# Side-chain replacements in a minibinder against a TonB C-terminal domain-containing protein

The target is a TonB C-terminal domain-containing protein from Gammaproteobacteria.

Target sequence: MYLRRAILLVASMSVMSFAFAQKVPRSVAPEDLEKYWVLMKASVAGNAPLGGKNMDQSGCAAVSFIVEGNGRASNITVEKVEPPGGLGELARSIAENIEFEPTISNAGRDRVFSSLIFPFNLPADADARQAIMEKCVIPARRWNPKSQQKQ

Starting binder: DEDINFIIEVMLNKDGELLLYFEDDDDEKPFDYLSKKEYKKMDEEELRKLFKEYDGYYGEIIFAFLYAIILLFRQ

Folding the sequences together gives this model.
């Protein structure tokens, strides 16, 4: 009688390469988003959070996101909300249901990191509208994978 | 696909018009259309006036959200 040495070779095929060669999204200023992706659909869903504070106030929310190859938004982040309250989460909910189509020059469906400013209840006066919208302008920034890899 | 219904939906059609839907509308029959010239250029007061005849069924806050979405298409 003897002992068989069965060394179970754990095939630790390096799964680090399975962190995906997913392309880094192109960082695009909000005014240039339309050069890559055309907004085709937006909606207020039946489960949208309509019960927050200040929902009837003149305000705005800035939301950043990645437009994915299927034209849907991912990595949706509320960057700014004015006034404080529920308008930011409403804007996130609308962004979750946005659909884009690529432009003719973007037939490759490039992933794009960009943002939108959602206006809410804006006053009729143009200077007052501009003053509100300016509160939601965010600095141009590049997509940062560290902020997107929280686990 | 998801089982989420919508309260409002705005769609850009192949002719460059916005199709406007409320939850109770037939998905094939929007309650209104906005031409490219209209949604790109009409001011907020003109748009609110256009939708005022629907007042009482949808409430003012729902029209405020409709206008917010229309402005996204203007950007």
């Amino acid at each position: 009688m003897y002992l068989r040495r069965a060394i179970l070779l754990v095939a630790s095929m390096s799964v680090m390469s399975f962190a995906f060669a997913q392309k880094v999204p192109r960082s695009v200023a909000p005014e240039d988003l339309e050069k890559y992706w055309v907004l085709m659909k937006a909606s207020v869903a039946g489960n949208a959070p309509l019960g927050g504070k200040n929902m009837d106030q003149s305000g705005c929310a800035a939301v950043s996101f990645i437009v994915e190859g299927n034209g849907r938004a991912s990595n949706i982040t509320v960057e700014k909300v004015e006034p404080p309250g529920g308008l930011g989460e409403l804007a996130r909910s609308i962004a979750e249901n946005i659909e884009f189509e690529p432009t003719i020059s973007n037939a490759g469906r490039d992933r794009v990191f960009s943002s939108l400013i959602f206006p809410f209840n804006l006053p009729a006066d143009a200077d007052a509208r501009q003053a509100i919208m300016e509160k939601c302008v965010i600095p141009a920034r590049r997509w940062n994978p560290k902020s997107q890899q929280k686990q | 696909d998801e089982d989420i219904n919508f309260i409002i939906e705005v769609m850009l059609n192949k002719d460059g018009e916005l199709l406007l839907y409320f939850e109770d509308d037939d998905d094939e029959k929007p309650f209104d259309y906005l031409s490219k010239k209209e949604y790109k250029k009409m001011d907020e007061e003109e748009l609110r006036k256009l939708f005022k005849e629907y007042d009482g069924y949808y409430g003012e806050i729902i029209f405020a959200f409709l206008y917010a979405i229309i402005l996204l298409f203007r950007q």

Every structure and binding outcome here comes from prediction, and none from measurement.

## F65->L and F73->I

The predicted verdict on this pair is much weaker binding. In the starting binder, our incumbent, the third helix sets F65 against target V44, L50 and L90, and F73 against target L39, M40 and K41. The variant cannot be placed reliably on the target. Smaller side chains may underfill these patches, though either replacement could be responsible.

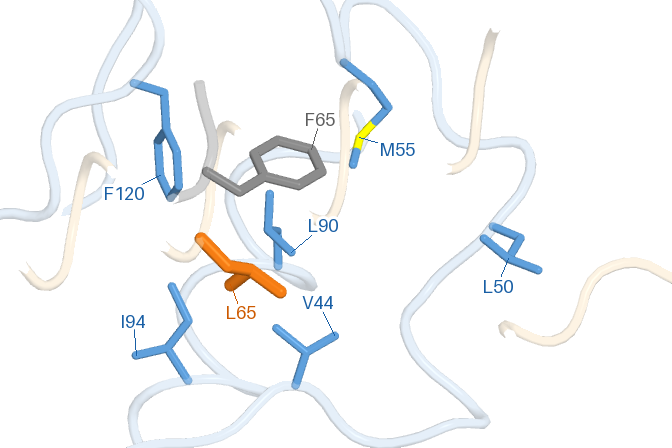
F65->L near target V44, L50 and L90, with the old side chain gray, the new one orange and target residues blue. Each close-up shows one of several predicted models, with close polar atoms joined by dashes; some don't hold up in repeat predictions, and the text doesn't count them.

## E44->M

As far as predicted binding goes, E44->M is detrimental. E44, on the binder's second helix, only grazes target L122, P123 and R129, and methionine merely brushes target N121 and L122. Backbone hydrogen bonds rearrange along the binder's first strand, but the faint local contacts do not explain the loss.

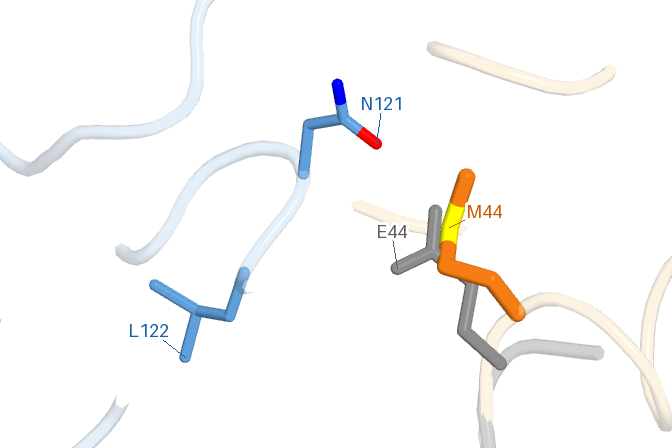
E44->M near target N121 and L122, with the old binder laid onto the new pose.

## I8->V and E44->Y

My prediction is that this pair leaves binding about unchanged. In the binder's first strand, V8 keeps both the backbone hydrogen bond and the side-chain contact that I8 makes with target V44, as suits a similar branched residue. Binder Y44 now rests against target R129, without evident benefit. The incumbent stays.

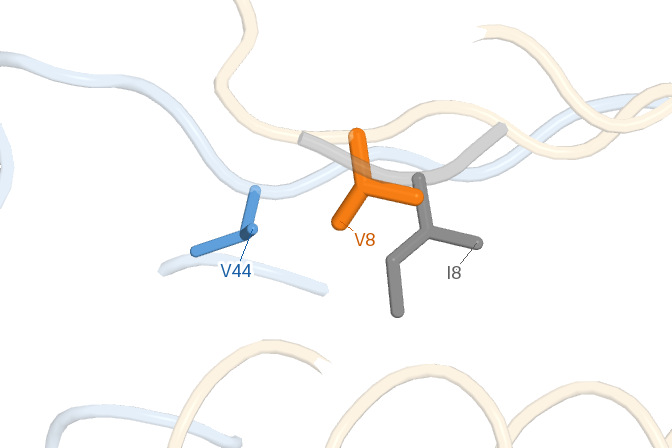
I8->V beside target V44.

## Y67->A

Carrying Y67->A, the binder is expected to bind worse than the incumbent. Neither residue at this third-helix position makes lasting contact with the target, so the contacts offer no explanation. The ring may support the binder's own fold.

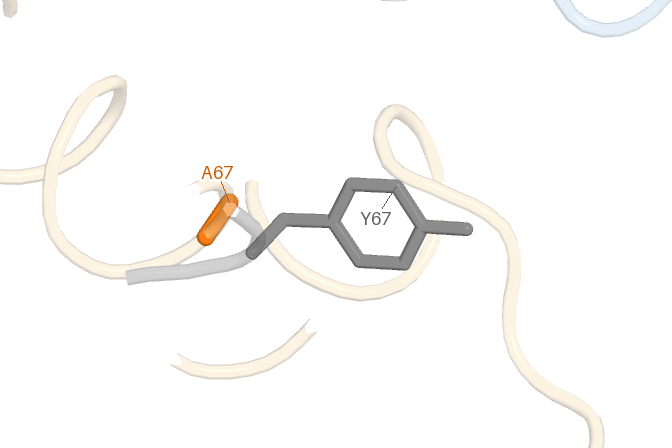
Y67->A, with no target residue close enough to draw.

## I7->A and E9->Q

Once these strand replacements are made, the modelled binder grips more loosely. Binder I7 hydrogen-bonds to the backbone of target V44 and covers target A45 and G46, whereas alanine scarcely reaches the target. Binder Q9 keeps glutamate's contacts with target K41 and S43 and adds a hydrogen bond to K41. Lost packing is a plausible cause, but the lost charge could also matter.

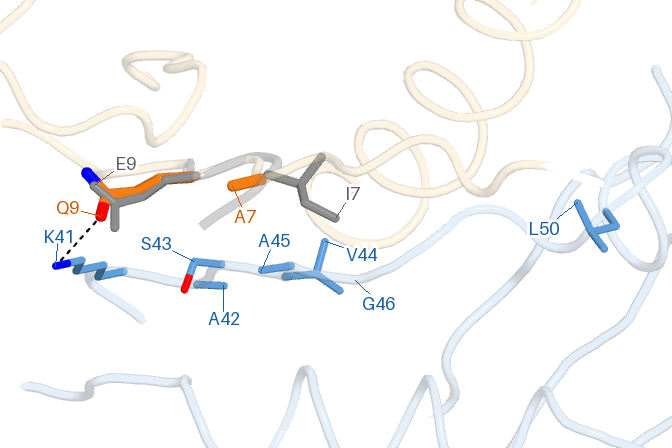
I7->A and E9->Q along target K41 to G46.

## L12->F and L71->F

Following these replacements, predicted binding is greatly reduced. L12, in the binder's strand, lies against target M40 and hydrogen-bonds to its backbone; F12 hardly meets it. Binder F71 retains leucine's contact with target P119, but the pose shifts and the strand pairing changes. One or both rings may be too bulky.

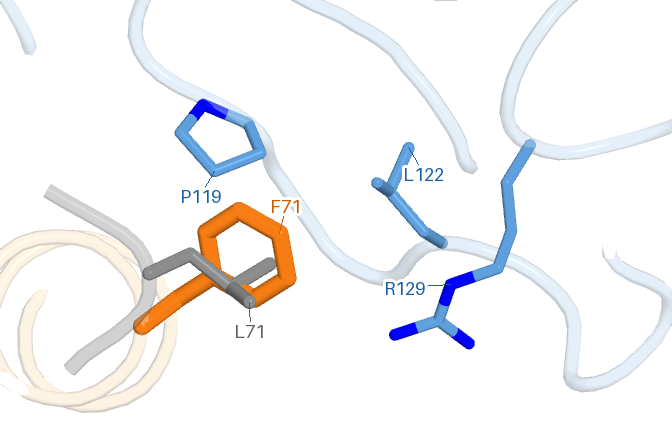
L71->F near target P119, L122 and R129.

## E45->D and F65->R

The computed verdict here is weaker binding. Binder position 45, in the second helix, has no persistent target contact with either side chain. Binder R65 still reaches target V44 and L90 but loses phenylalanine's contact with L50. A charge probably suits this greasy patch poorly, although its effect is not isolated.

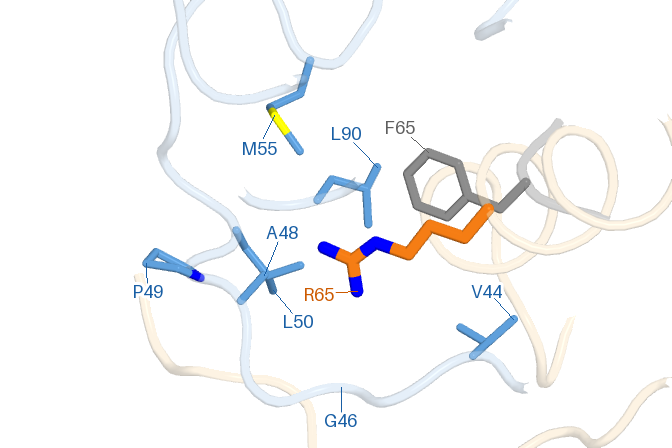
F65->R among target V44, L50, M55 and L90.

## N5->Q

For modelled binding, N5->Q is unfavorable. N5, in the binder's strand, makes a backbone hydrogen bond with target G46, while Q5 only skims target G46 and N47. Binder I4 gains a backbone bond to target A48, but binder I7 loses its bond to target V44. The longer side chain may disturb how the strands align.

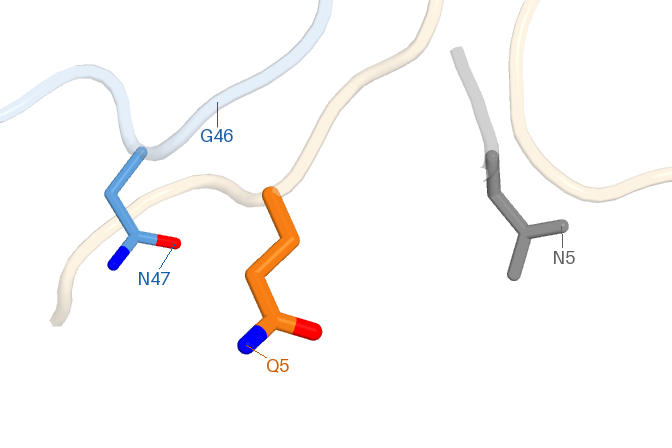
N5->Q near target G46 and N47, with the old binder laid onto the new pose.

## A64->D

I expect A64->D to weaken binding greatly. A64, on the binder's third helix, just grazes target N121. Aspartate hydrogen-bonds to the backbone of target N121 and L122 and forms a salt bridge with target R129. These look attractive, but the pose shifts and contacts with target V44 and L50 are lost elsewhere. Satisfying the new charge may pull the binder out of a better fit.

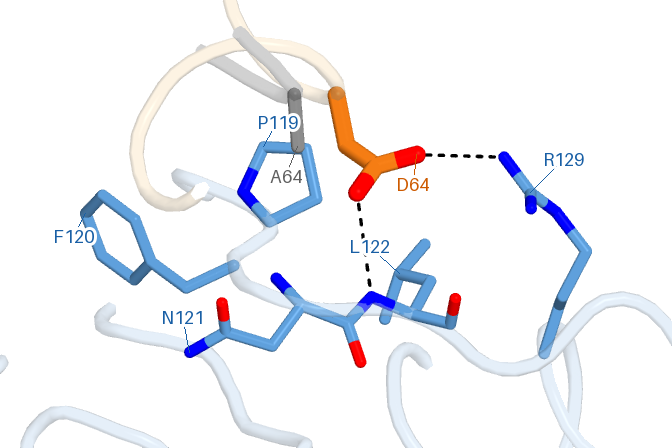
A64->D near target N121, L122 and R129, with the old binder laid onto the new pose.

## I61->F

With I61->F, the binder is predicted to bind far worse than the incumbent. I61, in the third helix, leans on target D56, whereas phenylalanine finds no consistent partner. Binder I8 also loses side-chain contact with target V44. The rigid ring probably cannot fit where isoleucine does.

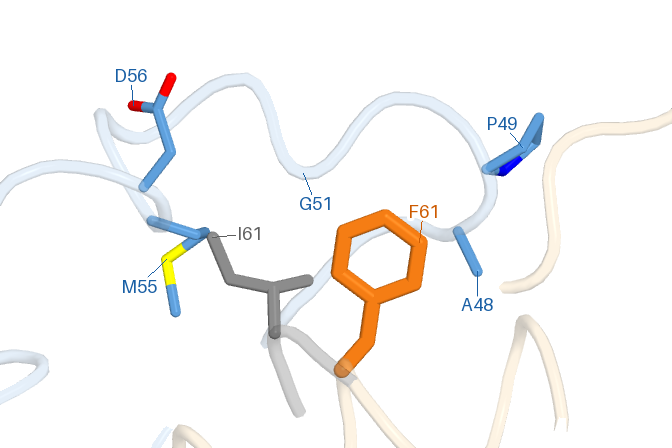
I61->F near target P49, M55 and D56.

## E9->S

After E9->S, the binder should grip about as tightly as the incumbent, which stays. Binder E9 lies across target K41 and S43, while serine hydrogen-bonds to S43 alone. Although the pose shifts, a small polar residue appears acceptable beside these polar neighbors.

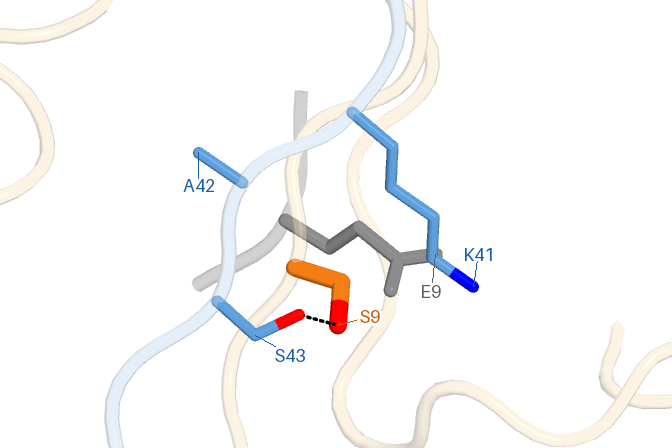
E9->S facing target K41, A42 and S43.

## L71->I

Following L71->I, computed binding is essentially unaltered, and the incumbent stays. From the binder's third helix, both isomers touch target P119, so either seems to supply enough nonpolar surface for the proline ring.

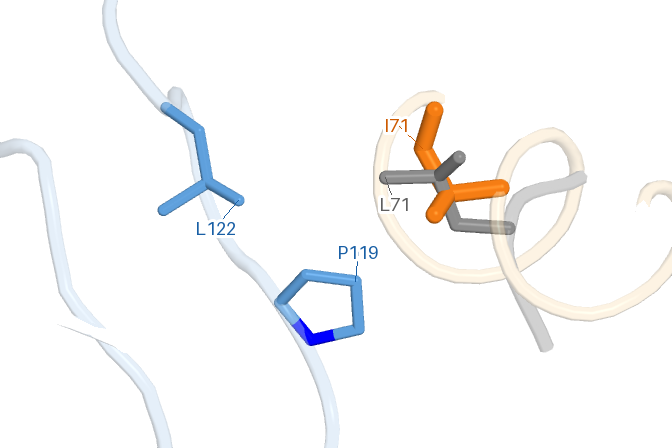
L71->I near target P119 and L122.

## F6->Y and A68->I

The predicted verdict on this pair is far weaker binding. In the incumbent, strand residue F6 lightly brushes target S43 to G46, and helix residue A68 touches target F120. The variant has no trustworthy docked arrangement. The added hydroxyl or isoleucine's branching close to the helix backbone could be at fault.

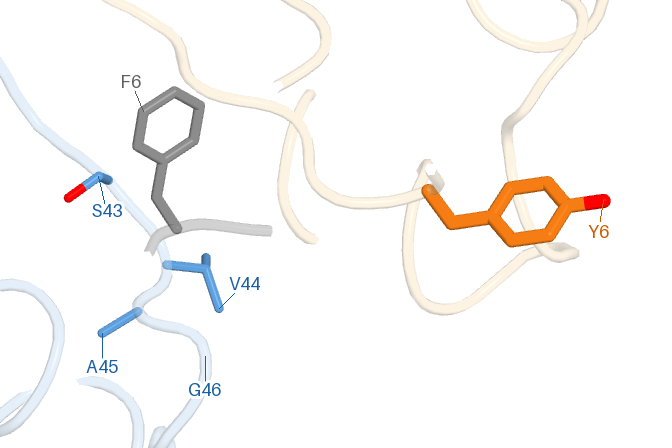
F6->Y near target S43 to G46, with the variant laid onto the earlier design's pose.

## A68->L

As far as predicted binding goes, A68->L is beneficial, and this variant becomes the incumbent. Where binder A68 contacts only target F120, leucine also reaches target M55 and I94. It appears to fill a hydrophobic pocket, and it branches farther from the backbone than isoleucine, which suits a helix. The binder's strand also resettles, with I4 and F6 making backbone bonds to target A48 and G46, while N5 and I7 give up theirs.

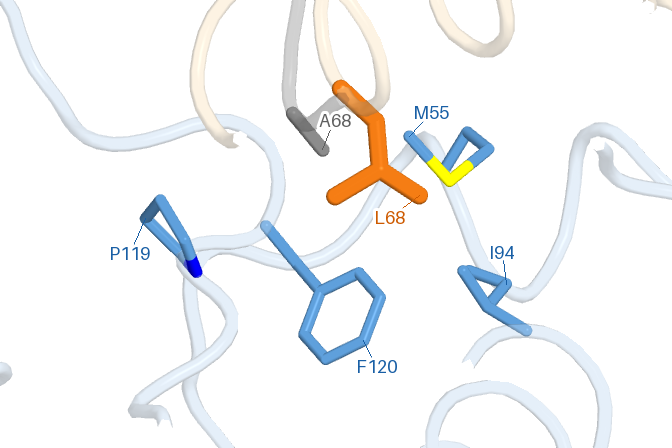
A68->L among target M55, I94, P119 and F120.

## A64->V and L68->D

My expectation is that this pair weakens binding. Binder A64 now touches target M55, but valine meets target N121 instead. Binder D68 keeps contact with target F120, adds P119 and hydrogen-bonds to the N121 backbone, yet abandons M55 and I94. Trading the pocket's leucine for a charge is the likely cost, though valine may contribute.

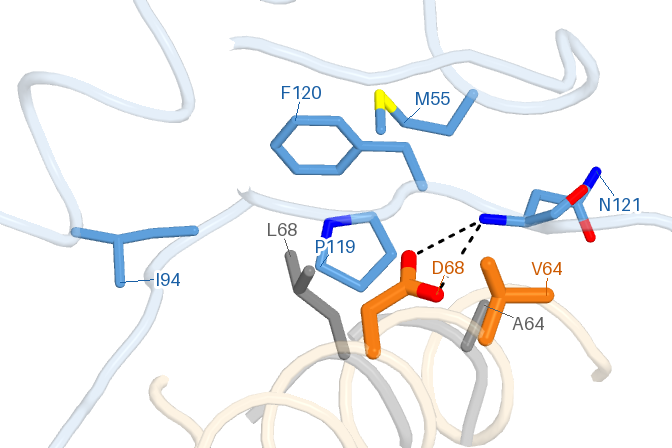
A64->V and L68->D near target M55, I94, F120 and N121.

## D3->T and A64->R

Carrying this pair, the binder is modelled to bind better, and both replacements join L68 in the new incumbent. Binder T3, in a loop, only skims target N47 to P49, much as aspartate does. Binder R64 keeps alanine's contact with target M55, hydrogen-bonds to its backbone and forms a salt bridge with target D56. Arginine offers a long nonpolar stem and a complementary charge, and it engages a different patch from the one D64 sought. It is the likelier contributor, but neither replacement is tested alone.

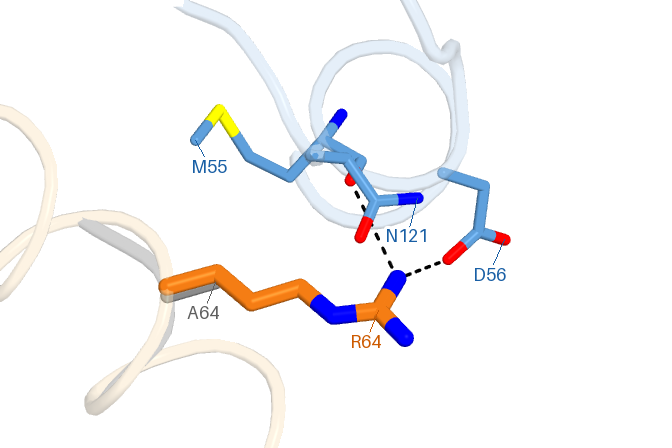
A64->R near target M55, D56 and N121.

## E9->I and G59->N

Once these replacements are made, the predicted grip is far looser. In the incumbent, binder E9 forms a salt bridge with target K41; isoleucine still touches K41 and S43 but cannot pair with the charge. Binder position 59, in the third helix, has no stable target contact before or after. Since serine was tolerated at position 9 in the starting binder, the lost bridge may not be the whole story, and replacing glycine could strain the fold.

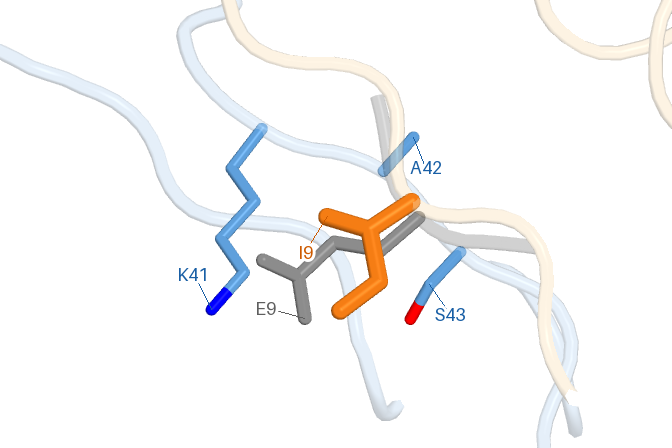
E9->I facing target K41, A42 and S43.

## I4->V

Following I4->V, predicted binding is about the same, so the incumbent keeps I4. Both residues join the binder's strand to target A48 through a backbone hydrogen bond, which needs no particular side-chain length.

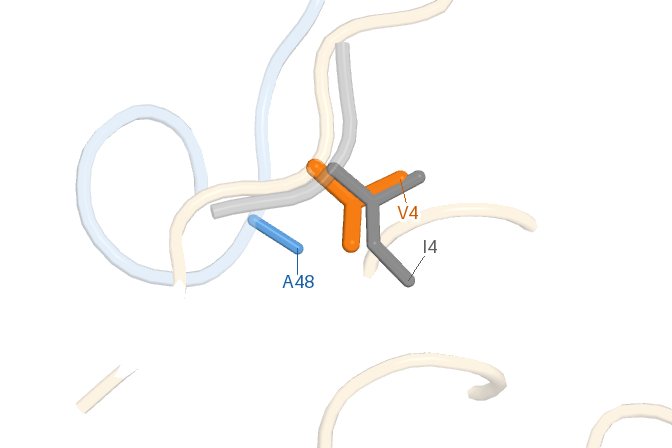
I4->V beside target A48.

## What the target wants from a binder

The best design carries D3->T, A64->R and A68->L. It is predicted to bind far better than the starting binder, with a confidently modelled interface.

Final binder: DETINFIIEVMLNKDGELLLYFEDDDDEKPFDYLSKKEYKKMDEEELRKLFKEYDGYYGEIIFRFLYLIILLFRQ

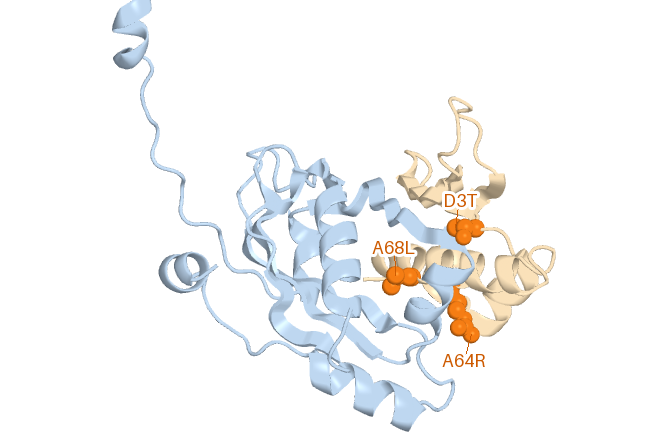
The final complex, with the target pale blue, the binder pale orange and side chains that differ from the start as orange spheres.

The predictions favor a strand paired along the target's edge, with binder I4, F6, I8, V10 and L12 making backbone hydrogen bonds to target A48, G46, V44, A42 and M40, respectively. Valine appears acceptable at binder positions 4 and 8. Asparagine is preferred to glutamine at 5, and a polar side chain seems best at 9, facing target K41.

Alongside the strand, they favor a helix with a fitted hydrophobic face. Binder L68 occupies the pocket of target M55, I94, F118 and F120, supported by binder I61, F65, I69, L72 and F73. Either leucine or isoleucine at binder position 71 covers target P119. At the rim, binder R64 complements target D56.

The predictions discourage aspartate at binder position 64, a ring at 61, and methionine at 44. They also favor keeping Y67, despite its lack of target contact. Paired replacements suggest, less firmly, avoiding charges at 65 and 68, smaller side chains at 7, 65 and 73, and rings at 12 and 71. New hydrogen bonds and salt bridges seem useful only when the strand pairing and hydrophobic fit hold.